Interviewer: The target is flagellar protein FliT from Paenibacillus anaericanus: MDRQRSELLERRNQRYVELLNISKRQVHHVHNEDWLEDLDGFLALMGEWAMVRQELDKLNEQIVVEGLSPNELENYNEAIRPSVIEAMDNQQFVEQKFQDQFLELSKSMKSVRDQQTVLQAYYGTRRTEFEPIYFDEKK

The starting minibinder is: SDDDDIGAVLATILNAVREAVKIKDPGKQEAAMQVVVDEAMKQAKERGIAGLLTEAKIKPIVDWLNDPISHFNDLREKGLN

The predicted pose of the binder on its target:
């Protein structure tokens, strides 16, 4: 593997570590019971995620073009795999905080009606076109 | 309160995105994601918080929730890409 390919893979692994660090800051932000008072701070973390994801997508496209060997790629993937797993777990934690807001708000008639409106719009489209698909295991 | 209204819209977005990702057709899924954004904007307006929860703020939340963890799953279990 030449130096340029190695640098490309190192940059890609650095971007995954950046996603992990952003996800940790997201978890820290939503741990605060009053986290919605600083919605702009939370949204800034979403913007950082989007920027890093764009860079990562470009790097992954370049890796495909370079045609790296499975062994070279596997070593770099193994090095970042724990970071990727932790970032996935952190995202699920933040989603659970959104769900906890739903549980608190579902004790209110207003919240139940609002969710039914969105689901009715979605189900109207889905009922005319598709069977639901089931994804317990995201690939 | 504004925080309660923001929380209600965020929870609605989460649940709607979780249903929309089940759509197999990528074009239909993308259309469903736009419906989520539009409905969230409508609810923010009805709750009087459109100035706090604009489209520019809602869209990144939807995109982040819809960011396919499948890319990360492939990395976890198999080689990348």
């Amino acid at each position: 593997m030449d130096r340029q390919r190695s640098e490309l893979l190192e940059r890609r692994n650095q971007r995954y570590v950046e996603l992990l660090n952003i996800s940790k800051r997201q978890v820290h932000h939503v741990h605060n019971e009053d986290w919605l008072e600083d919605l702009d701070g939370f949204l800034a973390l979403m913007g950082e995620w989007a920027m890093v994801r764009q860079e990562l997508d470009k790097l992954n496209e370049q890796i495909v073009v370079e045609g790296l060997s499975p062994n070279e790629l596997e070593n770099y993937n193994e090095a970042i795999r724990p970071s990727v797993i932790e970032a996935m777990d952190n995202q699920q934690f933040v989603e659970q905080k959104f769900q906890d807001q739903f549980l608190e708000l579902s004790k209110s008639m207003k919240s139940v009606r609002d969710q039914q409106t969105v689901l009715q719009a979605y189900y109207g489209t889905r009922r005319t076109e598709f069977e639901p698909i089931y994804f317990d295991e995201k690939k | 309160s504004d925080d309660d209204d923001i929380g209600a819209v965020l929870a609605t977005i989460l649940n709607a995105v979780r249903e929309a990702v089940k759509i197999k057709d990528p074009g239909k899924q993308e259309a469903a994601m736009q419906v989520v954004v539009d409905e969230a904007m409508k609810q923010a307006k009805e709750r009087g918080i459109a100035g706090l929860l604009t489209e520019a703020k809602i869209k990144p939340i939807v995109d982040w929730l819809n960011d396919p963890i499948s890319h990360f799953n492939d990395l976890r279990e198999k080689g990348l890409n």

Designer: Every structure and outcome here is a computed prediction, with no binding measured.

Interviewer: Binder loop residue D25 has no stable contact with the target. How would you characterise the impact of D25I on the bound state?

Designer: It is predicted to be essentially unaltered. Isoleucine finds no lasting partner either, and binder H71 loses its hydrogen bond to target N60. The starting design remains the running best.

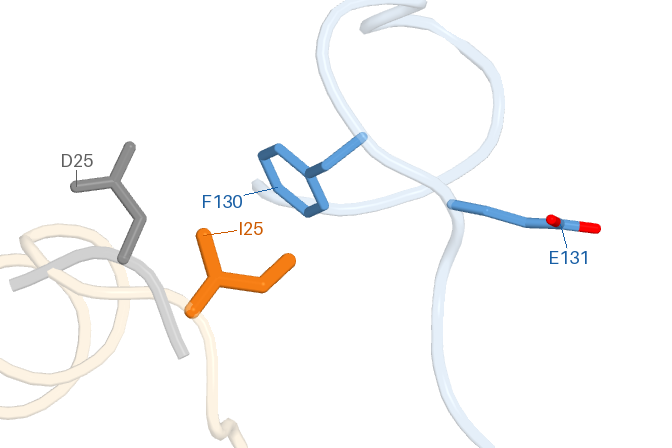
D25I near target F130 and E131, with the old side chain gray, the new one orange and target residues blue. Dashes in these pictures mark polar contacts in a single prediction; only those that persist from model to model count as bonds in the text.

Interviewer: Binder R18, in helix 1, forms a salt bridge with target E95. Binder D67, in helix 3, forms one with target R53 and hydrogen-bonds to W49. Should I worry that R18Q/D67I might wreck binding?

Designer: No, predicted binding holds about level, though the pair isn't kept. Q18 only grazes target E95 and Q99, while I67 rests against Q91. New contacts elsewhere, including a hydrogen bond from binder N15 to target Q99, may offset the lost salt bridges.

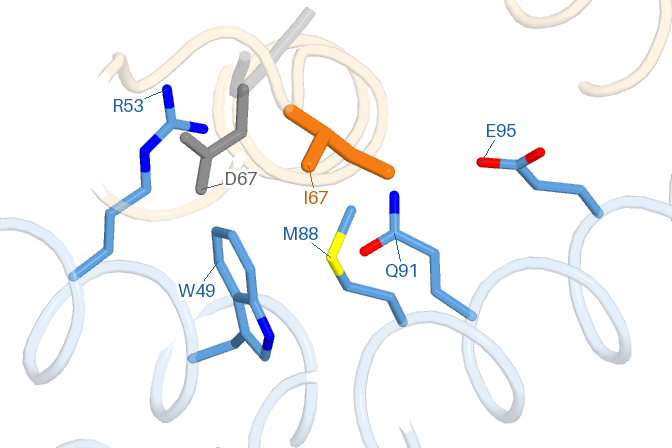
D67I with target W49, R53, M88, Q91 and E95.

Interviewer: Neither A20 in binder helix 1 nor R47 in helix 2 steadily touches the target. How do you rate A20F/R47K?

Designer: Harmful, the prediction says, so it is dropped. Neither new side chain engages the target, yet binder H71 loses its hold on target Y16 and N60. The contacts don't reveal which mutation is responsible.

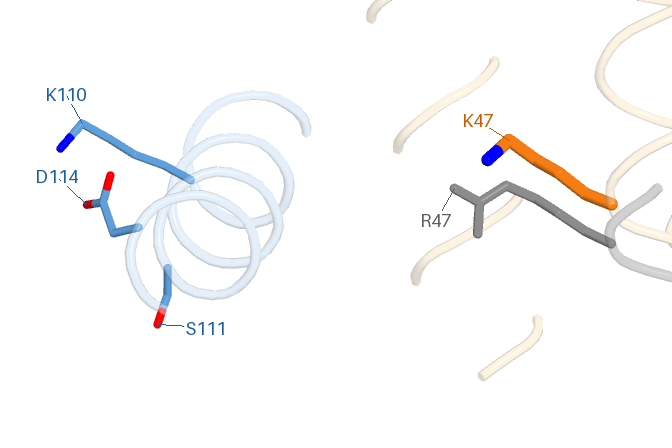
R47K with target K110, S111 and D114.

Interviewer: Binder I69, in helix 3, brushes target M88 and Q91. Does I69W improve or worsen binding?

Designer: Neither; it is modelled as neutral and isn't adopted. The larger ring finds no settled contact. Binder H71 again leaves target Y16 and N60, this time hydrogen-bonding to R53, so that loss isn't always costly.

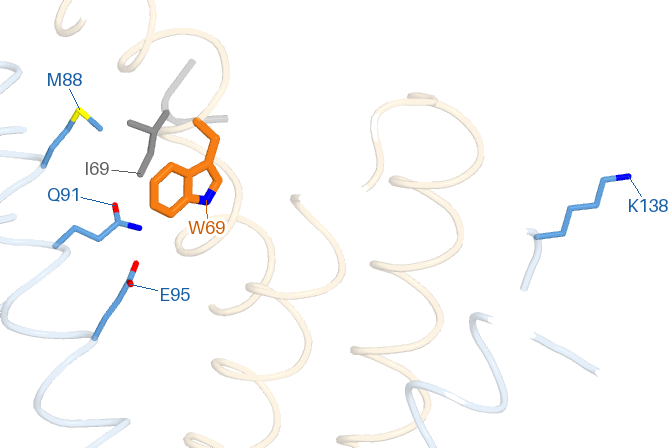
I69W with target M88, Q91, E95 and K138.

Interviewer: In binder helix 3, L75 lies against target Y16, N77 and V84, with a backbone hydrogen bond to R81. Binder K78 skims that same arginine. Would binding be better or worse after L75H/K78G?

Designer: Neither, it is expected to be similar, and the running best stands. Both positions end up disengaged, and binder H71 loses its partners too. Binder I69 now meets target W49, which may partly compensate.

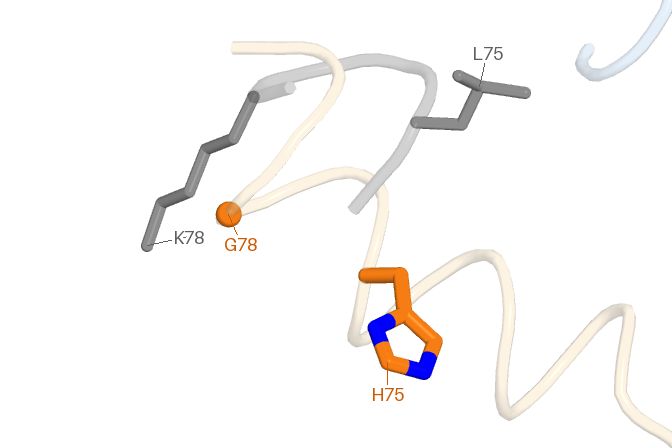
L75H/K78G, with the old binder laid onto the new pose.

Interviewer: Binder A16, in helix 1, has no regular partner. Is the A16Y variant predicted to bind more strongly?

Designer: No, it appears comparable and isn't retained. Tyrosine reaches target D114, Q115 and V118 and hydrogen-bonds to the D114 backbone. Extra contact with this patch apparently adds little.

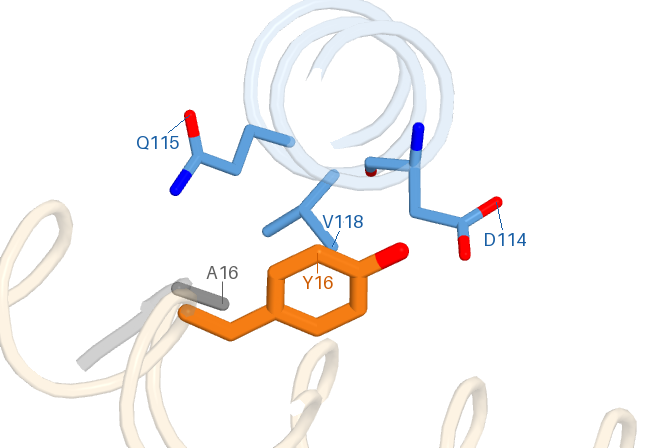
A16Y with target D114, Q115 and V118.

Interviewer: Binder T12, also in helix 1, likewise lacks a steady contact. What does T12W do to the bound state?

Designer: It is predicted to stabilise it, making this variant the running best. Tryptophan only brushes target A121, but the pose shifts and binder N15 gains a hydrogen bond to target Q99. The benefit may come from reseating the helix more than from the ring's own contact.

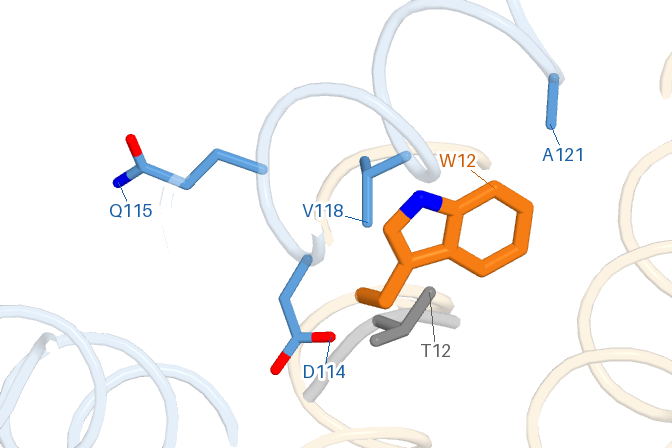
T12W with target D114, Q115, V118 and A121.

Interviewer: Binder I61, in helix 3, nestles against target L43 and F98. Should I worry about I61T?

Designer: Yes, binding is predicted to worsen, so isoleucine stays. The pose moves, and threonine scarcely reaches target L43 and M46. A smaller, polar side chain probably covers this hydrophobic patch poorly in a design that relies on position 61 to reach target F98.

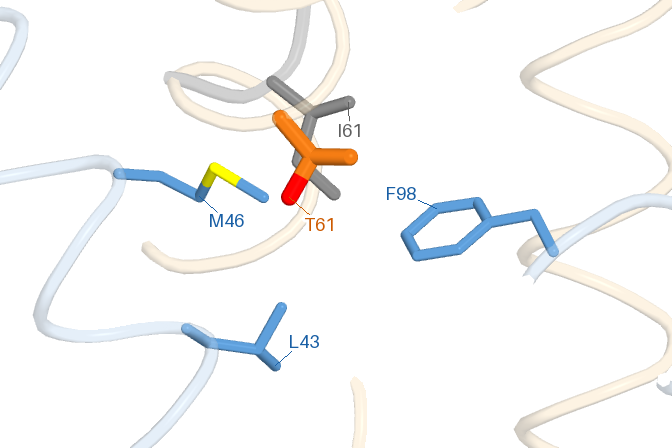
I61T with target L43, M46 and F98.

Interviewer: Binder D3, in helix 1, touches target L36 and sits near the like-charged E37. Binder H71, in helix 3, has no stable contact in the running best. How do you rate D3L/H71F?

Designer: Most likely neutral, by the prediction, and it isn't kept. L3 lies against target L36 and E37, and F71 meets target Y16. Removing a charge repulsion and pairing aromatic rings both look sensible, so the contacts don't explain the lack of gain.

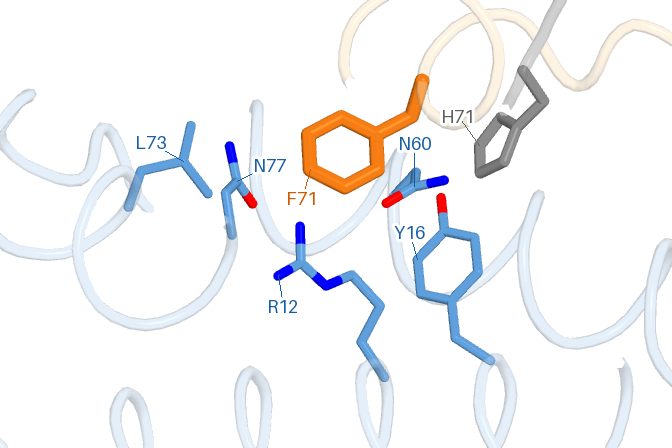
H71F with target R12, Y16, N60, L73 and N77, the old binder laid onto the new pose.

Interviewer: Binder L10, in helix 1, sits against target W35 and F98. Binder K57, in helix 3, forms a salt bridge with target D40 and touches L43. Does L10R/K57V improve or worsen binding?

Designer: It greatly worsens predicted binding and is discarded. The binder can't be placed reliably, so there are no new contacts to interpret. Putting a charge into a hydrophobic contact could be the cause, as could removing the salt bridge, or both.

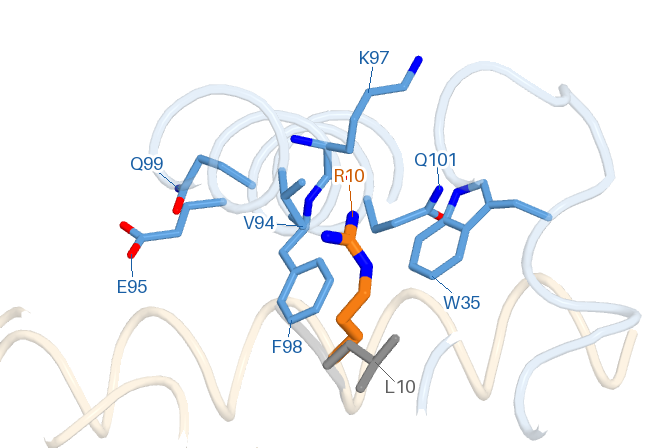
L10R laid onto the earlier design's pose, with target W35, V94, E95, K97, F98, Q99 and Q101.

Interviewer: A56 and P68, both in binder helix 3, make no consistent target contact. Would binding be better or worse after A56S/P68A?

Designer: Far better, as computed, and both mutations join T12W in the running best. S56 stays out of contact, while A68 settles against target W49. The pose shifts: binder W64 trades target Q91 and E95 for F42 and F98, and binder I61 trades target F98 for M46. Proline lacks the backbone hydrogen that a helix uses for bonding, so alanine may let the helix seat better, though neither mutation is tested alone.

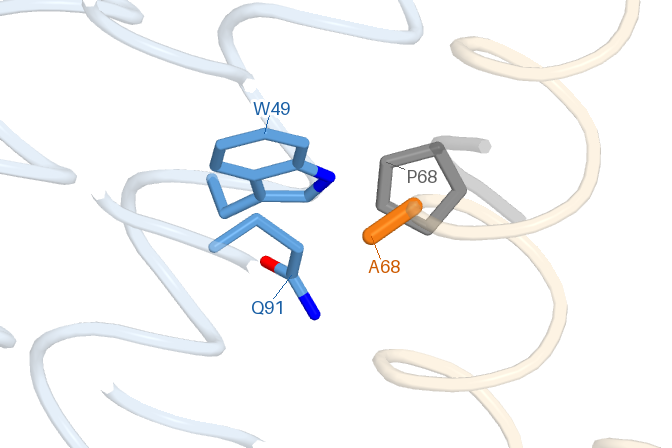
P68A with target W49 and Q91.

Interviewer: With binder I61 now against target L43 and M46, is the I61T variant predicted to bind more strongly?

Designer: No, it appears comparable, and isoleucine stays. Threonine keeps the contact with target M46. The same mutation hurt earlier; perhaps position 61 matters less now that binder W64 covers target F98.

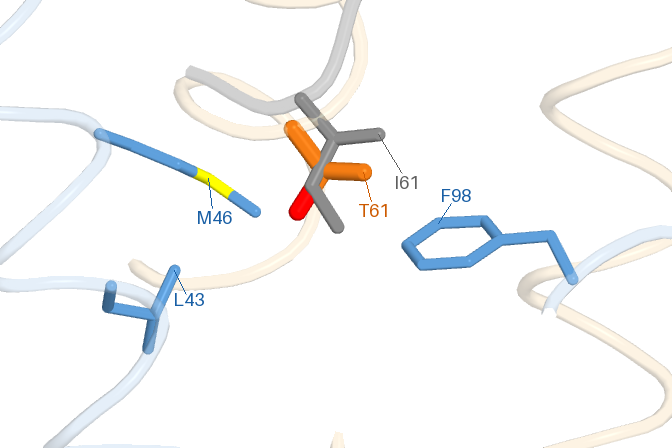
I61T with target L43, M46 and F98.

Interviewer: Binder A68 touches target W49, while binder H71 both rests against and hydrogen-bonds to target Y16 and R53. How would you characterise the impact of A68Y/H71Q?

Designer: The modelled bound state is strongly destabilised, so the pair is rejected. Y68 contacts target W49 and Q91 and hydrogen-bonds to Q26. Q71 keeps target R53 but loses Y16, and binder I69 leaves target E95. Tyrosine may be too bulky for this close approach, or the histidine ring may be missed; the two can't be separated.

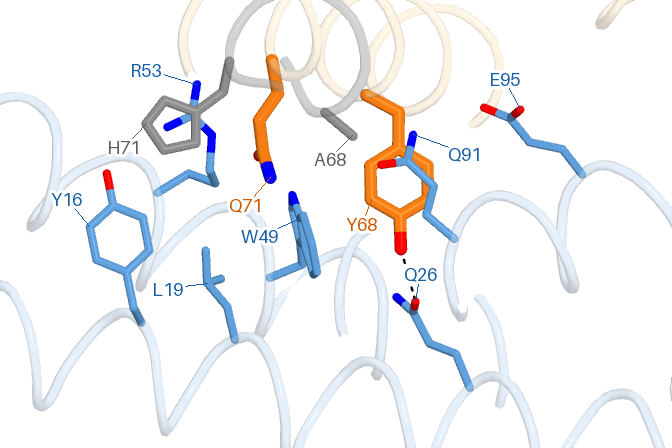
A68Y/H71Q with target Y16, L19, Q26, W49, R53, Q91 and E95.

Interviewer: In binder helix 3, P60 grazes target L43 and M46, and R76 leans on target M88. Should I worry that P60N/R76Q might wreck binding?

Designer: No, it seems to leave predicted binding alone, and the running best is unchanged. N60 just reaches target M46, and Q76 only brushes target M88. Both positions seem peripheral enough to accept a neutral, polar side chain.

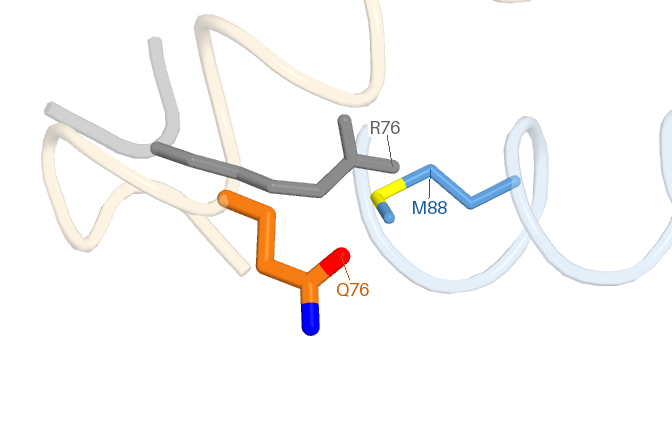
R76Q with target M88.

Interviewer: Binder P60 has those light contacts, while W64, a helical turn along, sits among target Q26, F42, M46, W49, V94 and F98. How do you rate P60H/W64L?

Designer: Very harmful in the prediction, and it is dropped. No trustworthy bound arrangement emerges. Leucine probably can't fill the largely hydrophobic pocket that holds tryptophan's broad ring, although histidine at 60 may contribute too.

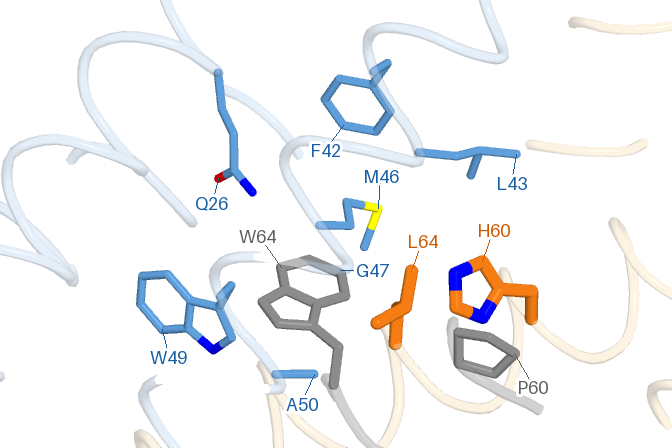
P60H/W64L with target Q26, F42, L43, M46, G47, W49 and A50.

Interviewer: L80, in the binder's C-terminal loop, tucks against target N77, I80 and R81. Does L80S improve or worsen binding?

Designer: It worsens computed binding, so leucine stays. Serine makes no lasting contact and the pose shifts, separating binder A68 from target W49 and binder W64 from target F42. A sizeable hydrophobic residue here probably pins down this end of the binder.

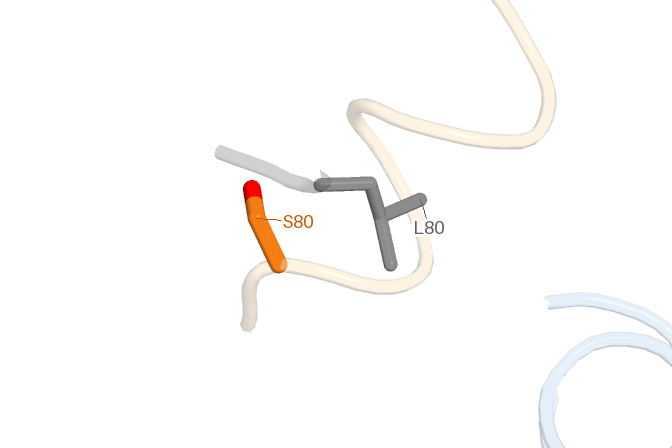
L80S, with the old binder laid onto the new pose.

Interviewer: Binder L65, in helix 3, lightly touches target Q91, E95 and F98. Would binding be better or worse after L65R?

Designer: Worse, according to the prediction, and it isn't kept. Arginine gains a hydrogen bond to target Q91 and a salt bridge with E95. But the pose changes, and binder W64 loses target F42, V94 and F98. The polar gains seem to cost more valuable hydrophobic packing.

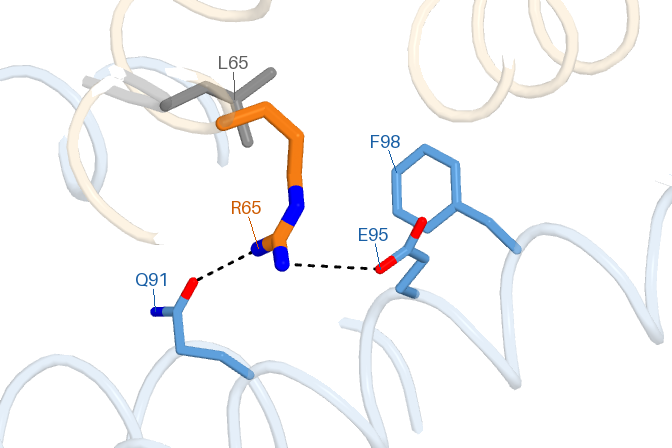
L65R with target Q91, E95 and F98.

Interviewer: Binder F72, in helix 3, fits against target W49, A87, M88 and Q91. Is the F72V variant predicted to bind more strongly?

Designer: No, it is expected to bind more weakly, so phenylalanine stays. Valine retains only target M88. As the binder shifts, its W64 loses target F98 and its H71 loses target Y16. Valine is probably too short to span this surface.

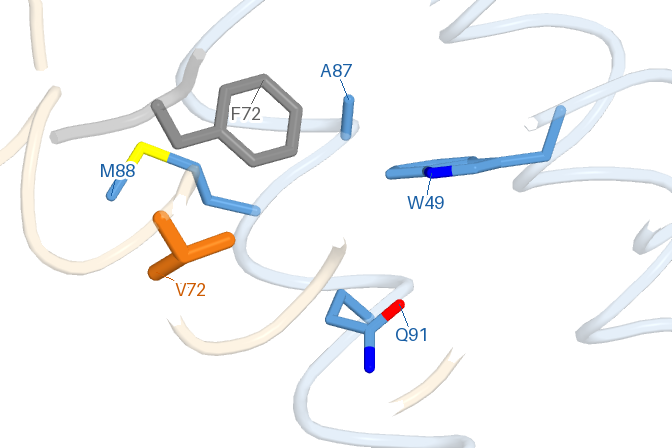
F72V with target W49, A87, M88 and Q91.

Interviewer: Binder L80 still lies against target N77, I80 and R81. What is the impact of L80F on the bound state?

Designer: It is about the same, as modelled, and leucine is retained. Phenylalanine contacts target N77, R81 and V84, while binder L75 gives up that valine. Taken with the serine result, this suggests that hydrophobic bulk matters more here than exact shape.

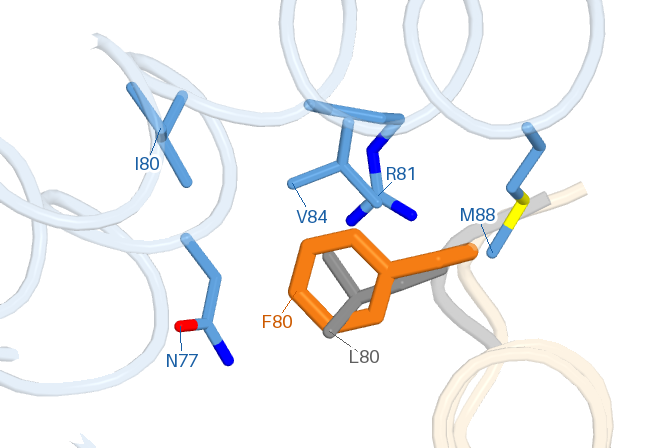
L80F with target N77, I80, R81, V84 and M88.

Interviewer: Which design comes out best overall?

Designer: The one carrying T12W/A56S/P68A, predicted to bind far better than the start, with a confidently modelled interface: SDDDDIGAVLAWILNAVREAVKIKDPGKQEAAMQVVVDEAMKQAKERGIAGLLTESKIKPIVDWLNDAISHFNDLREKGLN

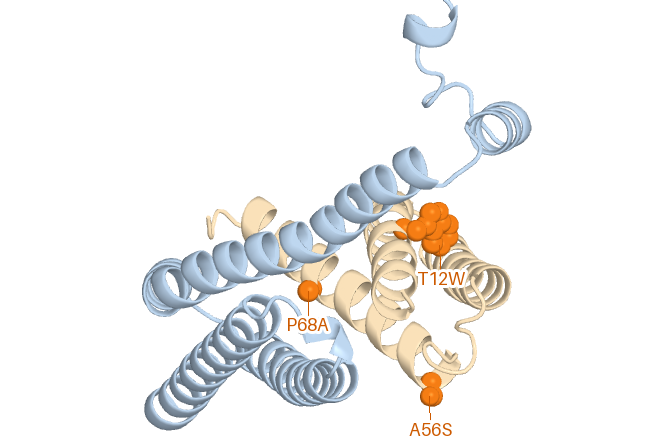
The whole final complex, with the target pale blue, the binder pale orange and side chains that differ from the start as orange spheres.

Interviewer: What does this target want from a binder?

Designer: The predictions favor a closely seated helix 3 with large aromatics at binder positions 64 and 72. Tryptophan fills the pocket around target F42, M46, W49 and F98, and phenylalanine spans target W49 to M88. Between them, they favor a small, helix-friendly alanine at 68, with histidine at 71 against target Y16 and R53, though that evidence comes from paired mutations. Binder position 80 suits leucine or phenylalanine, and isoleucine is the safer choice at 61.

In helix 1, binder L10, A11 and L14 cover the region of target F98 and F102, binder N15 hydrogen-bonds to target Q99, and tryptophan at 12 seems to help indirectly. Binder R18, K57 and D67 pair with target E95, D40 and R53 respectively, although R18 and D67 appear replaceable together in the starting design.

The predictions argue against shrinking the hydrophobic anchors, combining a charge at 10 with loss of the lysine at 57, or adding a salt bridge at 65 that disturbs the packing of binder W64.